Editing a three-helix minibinder against ribosomal protein bS6

The binder in this post covers a face of its target built mostly from β-strands, with loops along the margins. Nonpolar side chains such as leucine, isoleucine and valine make up much of that face. A tryptophan and several tyrosines add aromatic surface, and both acidic and basic residues are scattered among them. A good partner therefore has to offer greasy contact and well-placed charge together.

The target is small ribosomal subunit protein bS6 from Bacillota, a component of the bacterial ribosome. The binder is a 69-residue minibinder. Every structure here is a computed model, and every change in binding is a structure prediction model's own judgment of the interface, not a measurement.

Target sequence: MRNYELLYIVKPTLDDEAREATLNKIKDIITSANGEVGEVDVWGSRKLAYPIQKFRDGVYTLVNFKADVDFPKELDRRLKIAEDVIRHVIVAQDEK

Starting binder sequence: GEEDDESDEEKLARFRRILNRILEQVEAGKVSSEEGLERLASLLRAARRQGVPKSFLPEVRIALLDVAQ

Folding the sequences together gives this model.
């Protein structure tokens, strides 16, 4: 089990319920793989450095989690095809 | 030591210069995106370890998003 952080951006057009549903899906993906969801920090709406899918803004959320070393690749794959997630990055917090 | 006297503001400025240099090198093509991500991740870990003001951490995370495809 290693410590990771996920930073992701969702479409600014989502209402609060849709944003919460997206977060809950991400949490479920993590816990279904025997991962542990830690602190979640919603940064809120922010301007993008450049438009993504013609959106000029997005809602940023930071998720800390613990998972096995093979899991982040699966989370990355799932997020690449998630319709409402326009950008994401997963970073290991621990040294190897 | 004299480095122990570095103010939070001076430490933040030093780390911001490192961040900006990494981004400039990636943008100029001197450092690949993959190498840039590794350096940014290392910078994030160093900033946490050295107690850089927490306001800096989001700057690195946003940079990671920008470099990641």
């Amino acid at each position: 089990m290693r410590n990771y952080e996920l930073l992701y951006i969702v479409k600014p057009t989502l209402d609060d319920e849709a944003r919460e549903a997206t977060l809950n899906k991400i949490k479920d993906i993590i816990t279904s793989a025997n991962g542990e969801v830690g602190e979640v920090d919603v940064w809120g709406s922010r301007k993008l450095a450049y438009p993504i899918q013609k959106f000029r803004d997005g809602v940023y959320t930071l998720v800390n989690f613990k998972a096995d070393v093979d899991f982040p690749k699966e989370l990355d794959r799932r997020l690449k095809i998630a319709e409402d997630v326009i950008r994401h990055v997963i970073v290991a917090q621990d040294e190897k | 030591g004299e480095e122990d006297d570095e103010s939070d503001e001076e430490k933040l400025a030093r780390f911001r210069r490192i961040l900006n240099r990494i981004l400039e090198q990636v943008e100029a093509g001197k450092v690949s995106s993959e190498e840039g991500l590794e350096r940014l991740a290392s910078l994030l870990r160093a900033a946490r370890r050295q107690g850089v003001p927490k306001s800096f951490l989001p700057e690195v995370r946003i940079a990671l998003l920008d470099v990641a495809q």

In the starting model, the binder's second and third helices did nearly all the work. On helix 2, R45, R48 and R49 reached the target's E5, Q93 and E95, and R45 also hydrogen-bonded to the backbone of target A92. On helix 3, P58 and I62 rested against target W43, while R61 paired with target E5 and lay over W43 and L62. Nearby, L64 and L65 covered a nonpolar patch that included the target's L7, I9, V89 and V91. Binder A68, in the loop after helix 3, touched target V89. Each variant below was compared with the best design so far, the parent.

The first variant was R49->Y + A68->Q. In the parent, binder R49 formed a salt bridge with target E95, and A68 sat against target V89. With both edits in place, the binder was predicted to bind the target about as well as before, so the parent stayed. Y49 made no lasting contact with the target, while Q68 kept its place against V89. Losing the charge pair with E95 carried no visible net cost, though two edits made together could hide opposing effects.

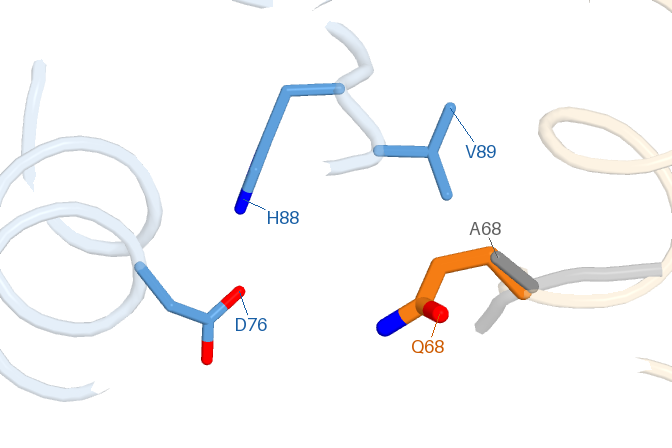
Binder edit A68->Q with target residues D76, H88 and V89; the old side chain is gray, the new one orange and the target's residues blue. Throughout, dashed lines are the polar contacts of just the one model drawn; some don't hold up in repeat predictions, and the text doesn't count them.

Next came L44->H on helix 2. Binder L44 only grazed the target's E5 and V91. Against the target, the L44->H form was predicted to perform far worse than the parent, which was kept. The model gave H44 no dependable placement, so there are no new contacts to read. Histidine is more polar than leucine, which may not suit this spot, but the slight contacts of L44 do not explain so large a drop.

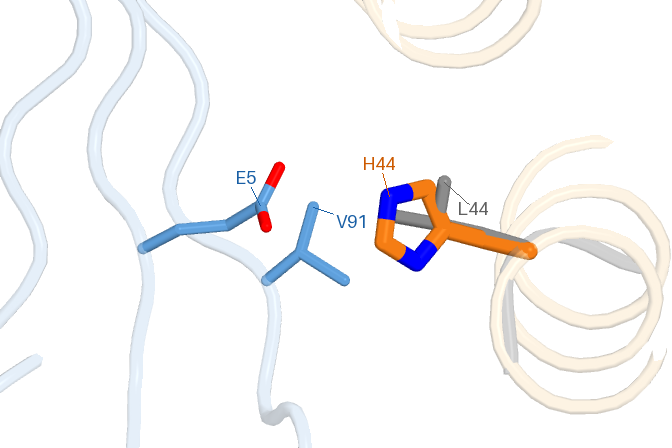
Binder edit L44->H, laid onto the earlier design's pose, with target residues E5 and V91.

The third variant, D66->M + V67->L, changed the end of helix 3. Binder D66 had brushed the target's A49, Y50 and R87, and V67 had no lasting contact. Carrying both edits, the binder was now predicted to bind the target more readily, and this variant became the parent. M66 lay against target A49 and Y50, and its backbone hydrogen-bonded to Y50 and R87. L67 still touched nothing steadily. A nonpolar side chain probably suits the surface beside A49 and Y50 better than a charged one, but the two edits were never separated.

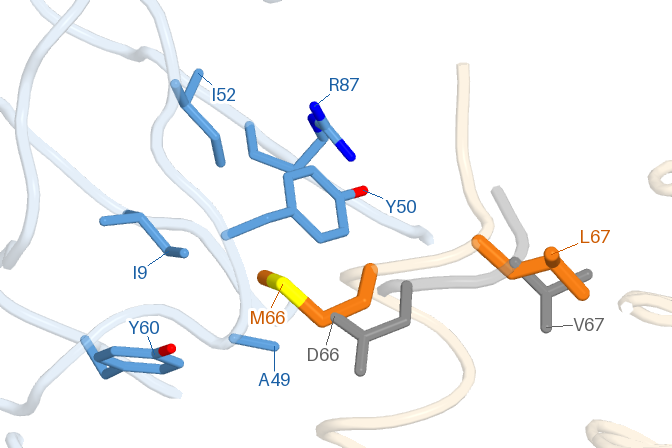
Binder edits D66->M and V67->L with target residues I9, A49, Y50, I52, Y60 and R87.

R45->M + L65->I followed. Binder R45 hydrogen-bonded to the backbone of target A92 and lay against Q93 and D94. L65 was buried among the target's L7, I9, Y60, R87, H88 and V89. With the pair in place, the binder was predicted to bind the target far worse, and the parent stayed. Neither new residue could be placed with any certainty. Methionine cannot replace arginine's charge or its hydrogen bond, which may matter here, but this variant alone cannot say which edit did the harm.

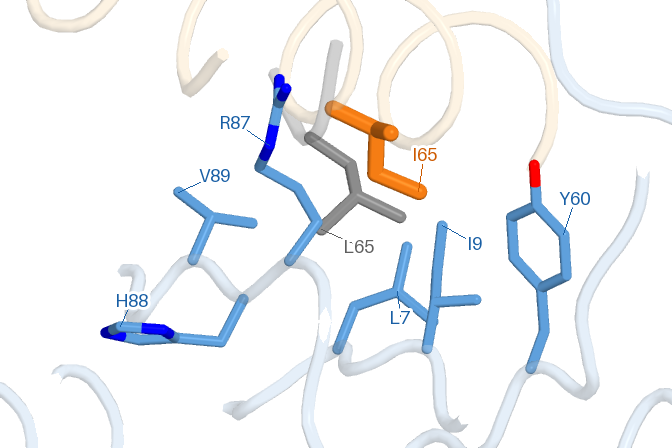
Binder edit L65->I, laid onto the earlier design's pose, with target residues L7, I9, Y60, R87, H88 and V89.

Then P58->Q, on helix 3, where binder P58 rested against target W43. Against the target, the P58->Q form was predicted to perform better than the parent, and it took over as the new parent. Q58 kept the contact with W43, and binder K54 gained a salt bridge with target D41. That new pairing of opposite charges is one possible reason for the gain.

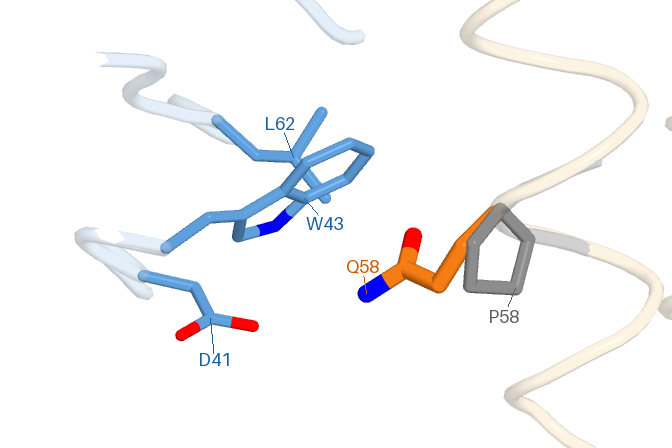
Binder edit P58->Q with target residues D41, W43 and L62.

K54->Q tested that salt bridge directly, since it replaced the lysine that paired with target D41. The binder was now predicted to bind the target just as before, so the parent kept its lysine. Q54 made no lasting contact. Glutamine has no charge to offer D41, yet nothing was lost overall, so the salt bridge probably does not account for the benefit of P58->Q.

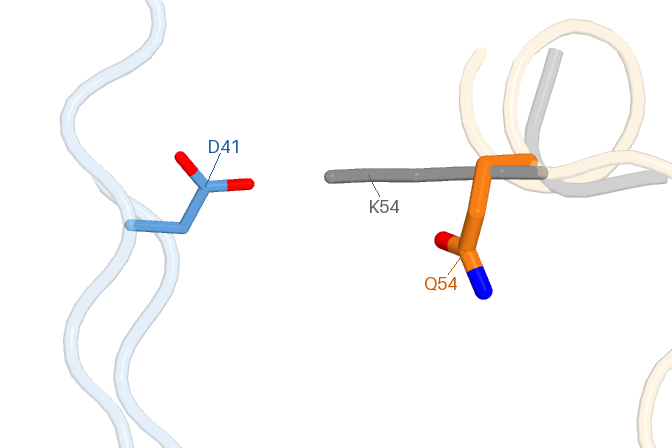
Binder edit K54->Q with target residue D41.

L44->K returned to helix 2, where the leucine still only skimmed the target's E5 and V91. With lysine in place, the binder was predicted to bind the target far worse, and the parent was retained. K44 did form a salt bridge with target E5, and binder I62 reached the target's L48 and F55. In exchange, K54 let go of D41, R61 lost its packing against E5, and M66 lost A49. Lysine, like histidine, is more polar than leucine, so position 44 may need a nonpolar side chain even though it touches the target so lightly.

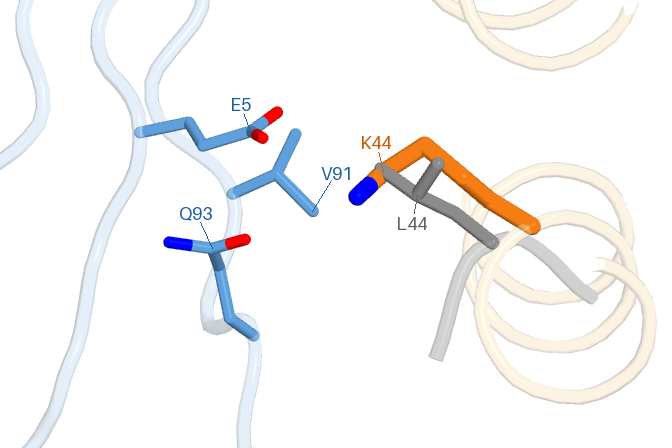
Binder edit L44->K with target residues E5, V91 and Q93.

L64->E put an acid on helix 3 where binder L64 had covered the target's V89 and V91. Against the target, the L64->E form was predicted to perform far worse than the parent, which remained in place. E64 had no reliable position in the model. The likely reason is polarity: a charged side chain is a poor partner for two valines.

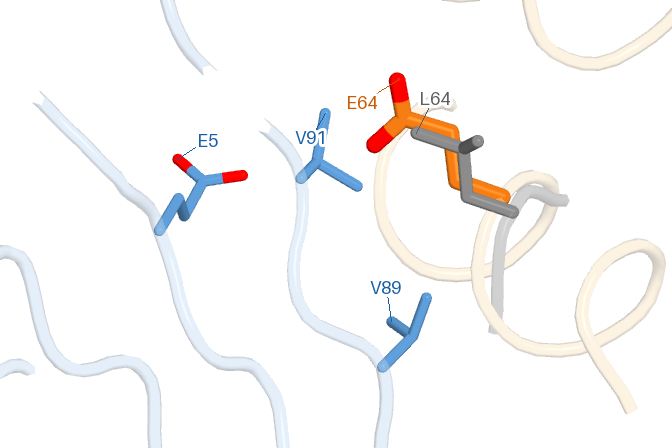
Binder edit L64->E with target residues E5, V89 and V91.

The next variant combined R48->A + Q58->E. Binder R48 lay against target Q93, and Q58 against W43. Carrying both, the binder was now predicted to bind the target less readily, so the parent held. A48 lost contact with the target, while E58 stayed on W43 and added a salt bridge with target R46. Alanine is too short to replace arginine's reach, which may explain the loss, but the edits came together and neither can be blamed alone.

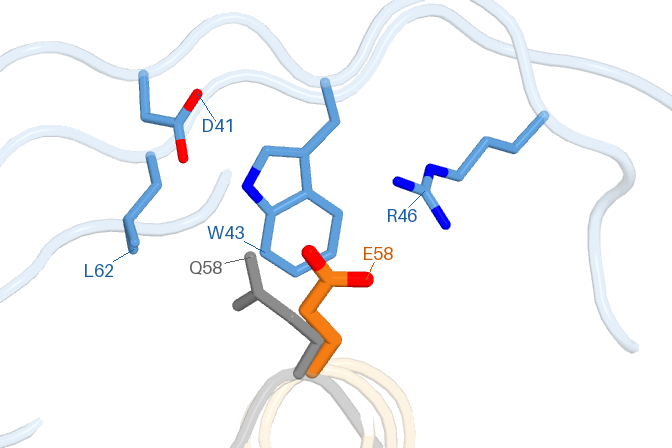
Binder edit Q58->E with target residues D41, W43, R46 and L62.

I62->R replaced another helix 3 residue that rested on target W43. With arginine there, the binder was predicted to bind the target far worse, and the parent was unchanged. The whole pose shifted, and R62 found no lasting partner. L64 lost V89, and the backbones of L65 and M66 lost their hydrogen bonds to target R87. A large, charged side chain probably could not take the place of the nonpolar isoleucine.

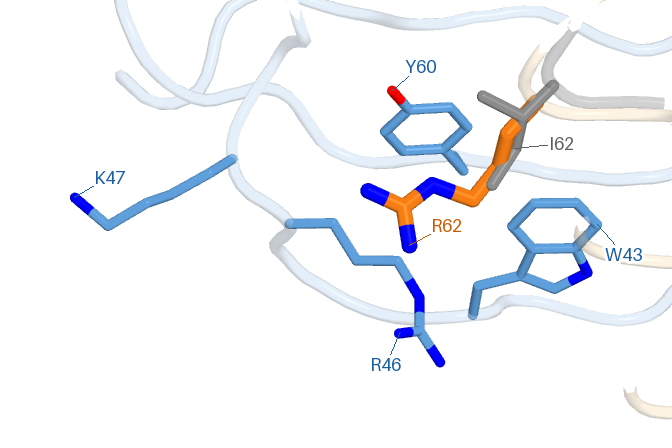
Binder edit I62->R with target residues W43, R46, K47 and Y60.

R61->W came next. Binder R61 lay across the target's E5, W43 and L62 and formed a salt bridge with E5. Against the target, the R61->W form was predicted to perform far worse than the parent, so the arginine stayed. W61 touched more of the target: E5, L7, W43, L62, V89 and V91. R45 also gained E95, though R48 lost Q93 and L65 lost Y60. Tryptophan carries no charge to pair with E5, and the extra contact apparently did not make up for that.

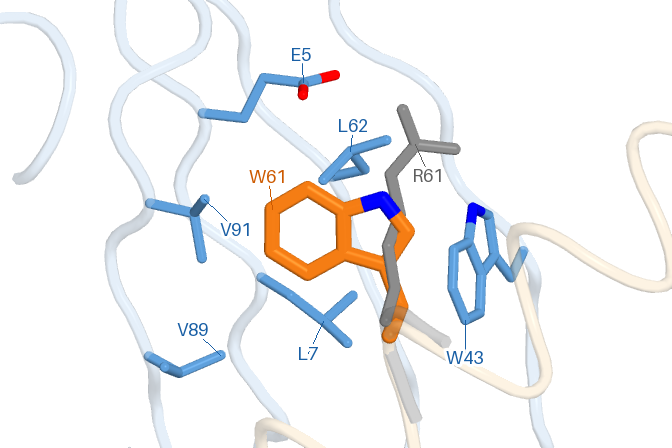
Binder edit R61->W with target residues E5, L7, W43, L62, V89 and V91.

R61->L tried a smaller nonpolar residue in place of the same arginine and its contacts with E5, W43 and L62. The binder was now predicted to bind the target less readily, and the parent was kept. L61 still lay on W43 and L62 but left E5, and Q58 gained a hydrogen bond to target R46. R48 lost Q93, and the backbone of L65 lost R87. The missing charge opposite E5 is again a plausible reason.

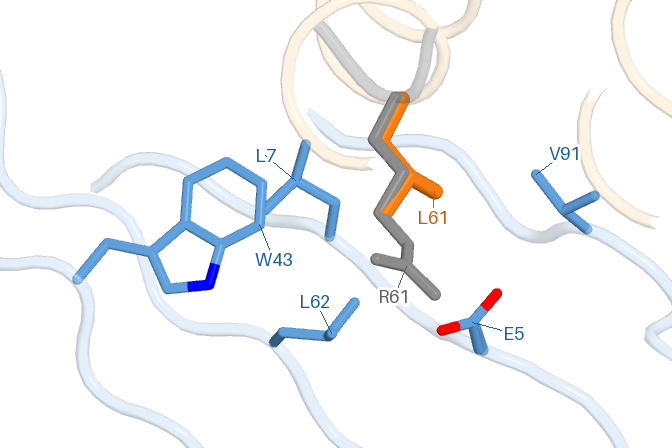
Binder edit R61->L with target residues E5, L7, W43, L62 and V91.

R61->E + L65->F changed that arginine together with the leucine buried among L7, I9, Y60, R87, H88 and V89. With both in place, the binder was predicted to bind the target far worse, and the parent stood. Neither new side chain had a trustworthy position. Glutamate would set a negative charge near the target's own E5, a likely problem, but the contribution of the bulkier phenylalanine cannot be separated out.

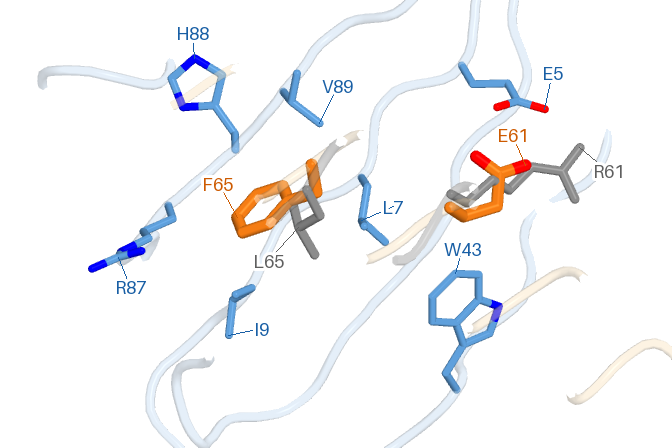
Binder edits R61->E and L65->F with target residues E5, L7, I9, W43, R87, H88 and V89.

L65->I was then tried alone, in the same pocket of target residues. Against the target, the L65->I form was predicted to perform better than the parent, and it became the new one. I65 gave up Y60, gained Y8, and kept its other contacts, including its backbone hydrogen bond to R87. M66 also reached target I52. Isoleucine is as nonpolar as leucine but shaped differently, and that shape may fit slightly better. The result also casts suspicion on R45->M in the earlier pair, although that pair was tested on a different parent.

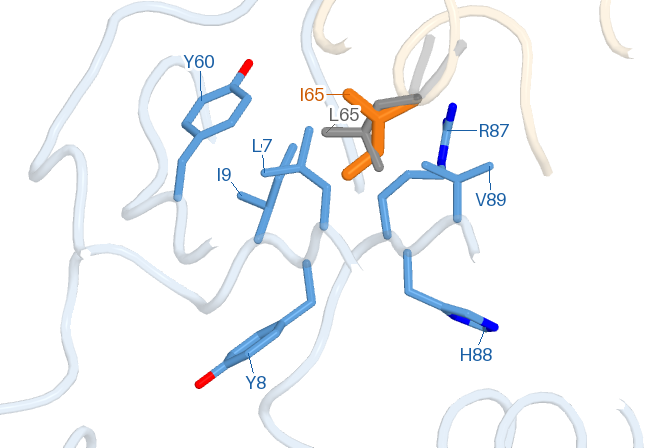
Binder edit L65->I with target residues L7, Y8, I9, Y60, R87, H88 and V89.

R61->V went back to the arginine paired with target E5. The binder was now predicted to bind the target much less readily, so the parent stayed. V61 touched only L7 and W43. R48 formed its own salt bridge with E5 but lost its packing on Q93. Valine is short and uncharged, so it probably cannot do arginine's job at this position, even with R48 pairing with E5.

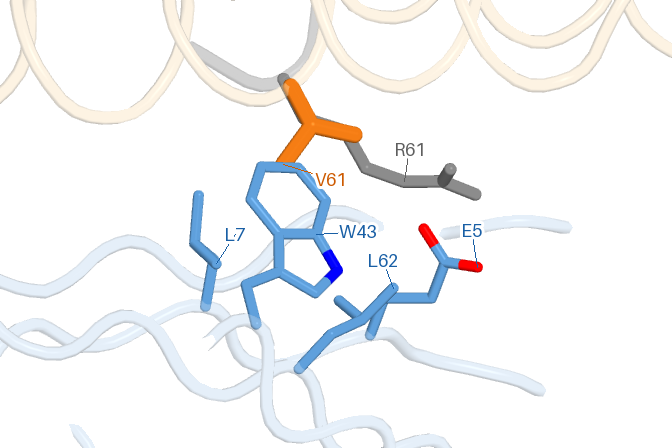
Binder edit R61->V with target residues E5, L7, W43 and L62.

A68->E was the last variant. Binder A68 rested on target V89, and its backbone hydrogen-bonded to R87. With glutamate there, the binder was predicted to bind the target about equally well, and the parent remained. E68 kept both contacts, though it sat near the like-charged target D76, and the backbone of M66 lost its bond to R87. Any repulsion from D76 seems to have cost little.

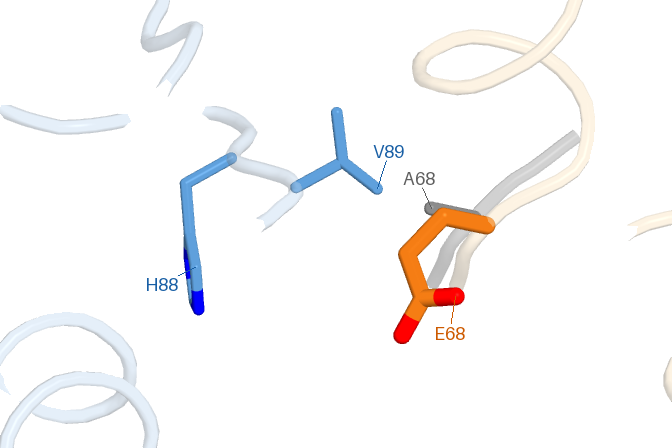
Binder edit A68->E with target residues H88 and V89.

The overall best design therefore carries D66->M, V67->L, P58->Q and L65->I, and is predicted to bind far better than the starting binder.

Final binder sequence: GEEDDESDEEKLARFRRILNRILEQVEAGKVSSEEGLERLASLLRAARRQGVPKSFLQEVRIALIMLAQ

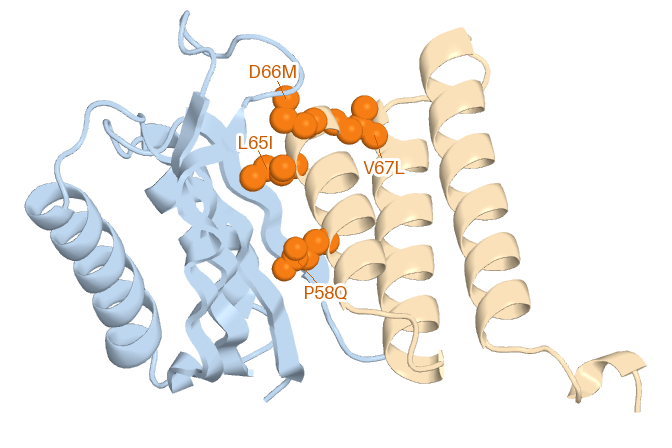
The whole final complex, with the target in pale blue, the binder in pale orange and the side chains that differ from the start as orange spheres.

What does this target want from a binder? The predictions favor a nonpolar core on helix 3: isoleucine at 62 against target W43, leucine at 64 against V89 and V91, and isoleucine at 65 among L7, Y8, I9 and V89. Charge at 62 or 64 was predicted to be very costly. Position 61 favors arginine, which pairs with target E5 while covering W43 and L62; tryptophan, leucine and valine each fell short there on their own. Position 44 favors leucine over histidine or lysine, for reasons the contacts do not show.

Methionine at 66 looks useful beside A49, Y50 and I52, though it was only tested together with leucine at 67. Glutamine at 58 is favored over proline. Arginines at 45 and 48 are worth keeping, but the evidence comes from paired edits. The edges look more forgiving: K54 could lose its salt bridge, and position 68 accepted glutamate, without a predicted penalty. R49 may be just as replaceable, though it was only changed alongside A68. Above all, the predictions advise against trading a nonpolar contact in the core for a charge, or the arginine facing E5 for greasy bulk.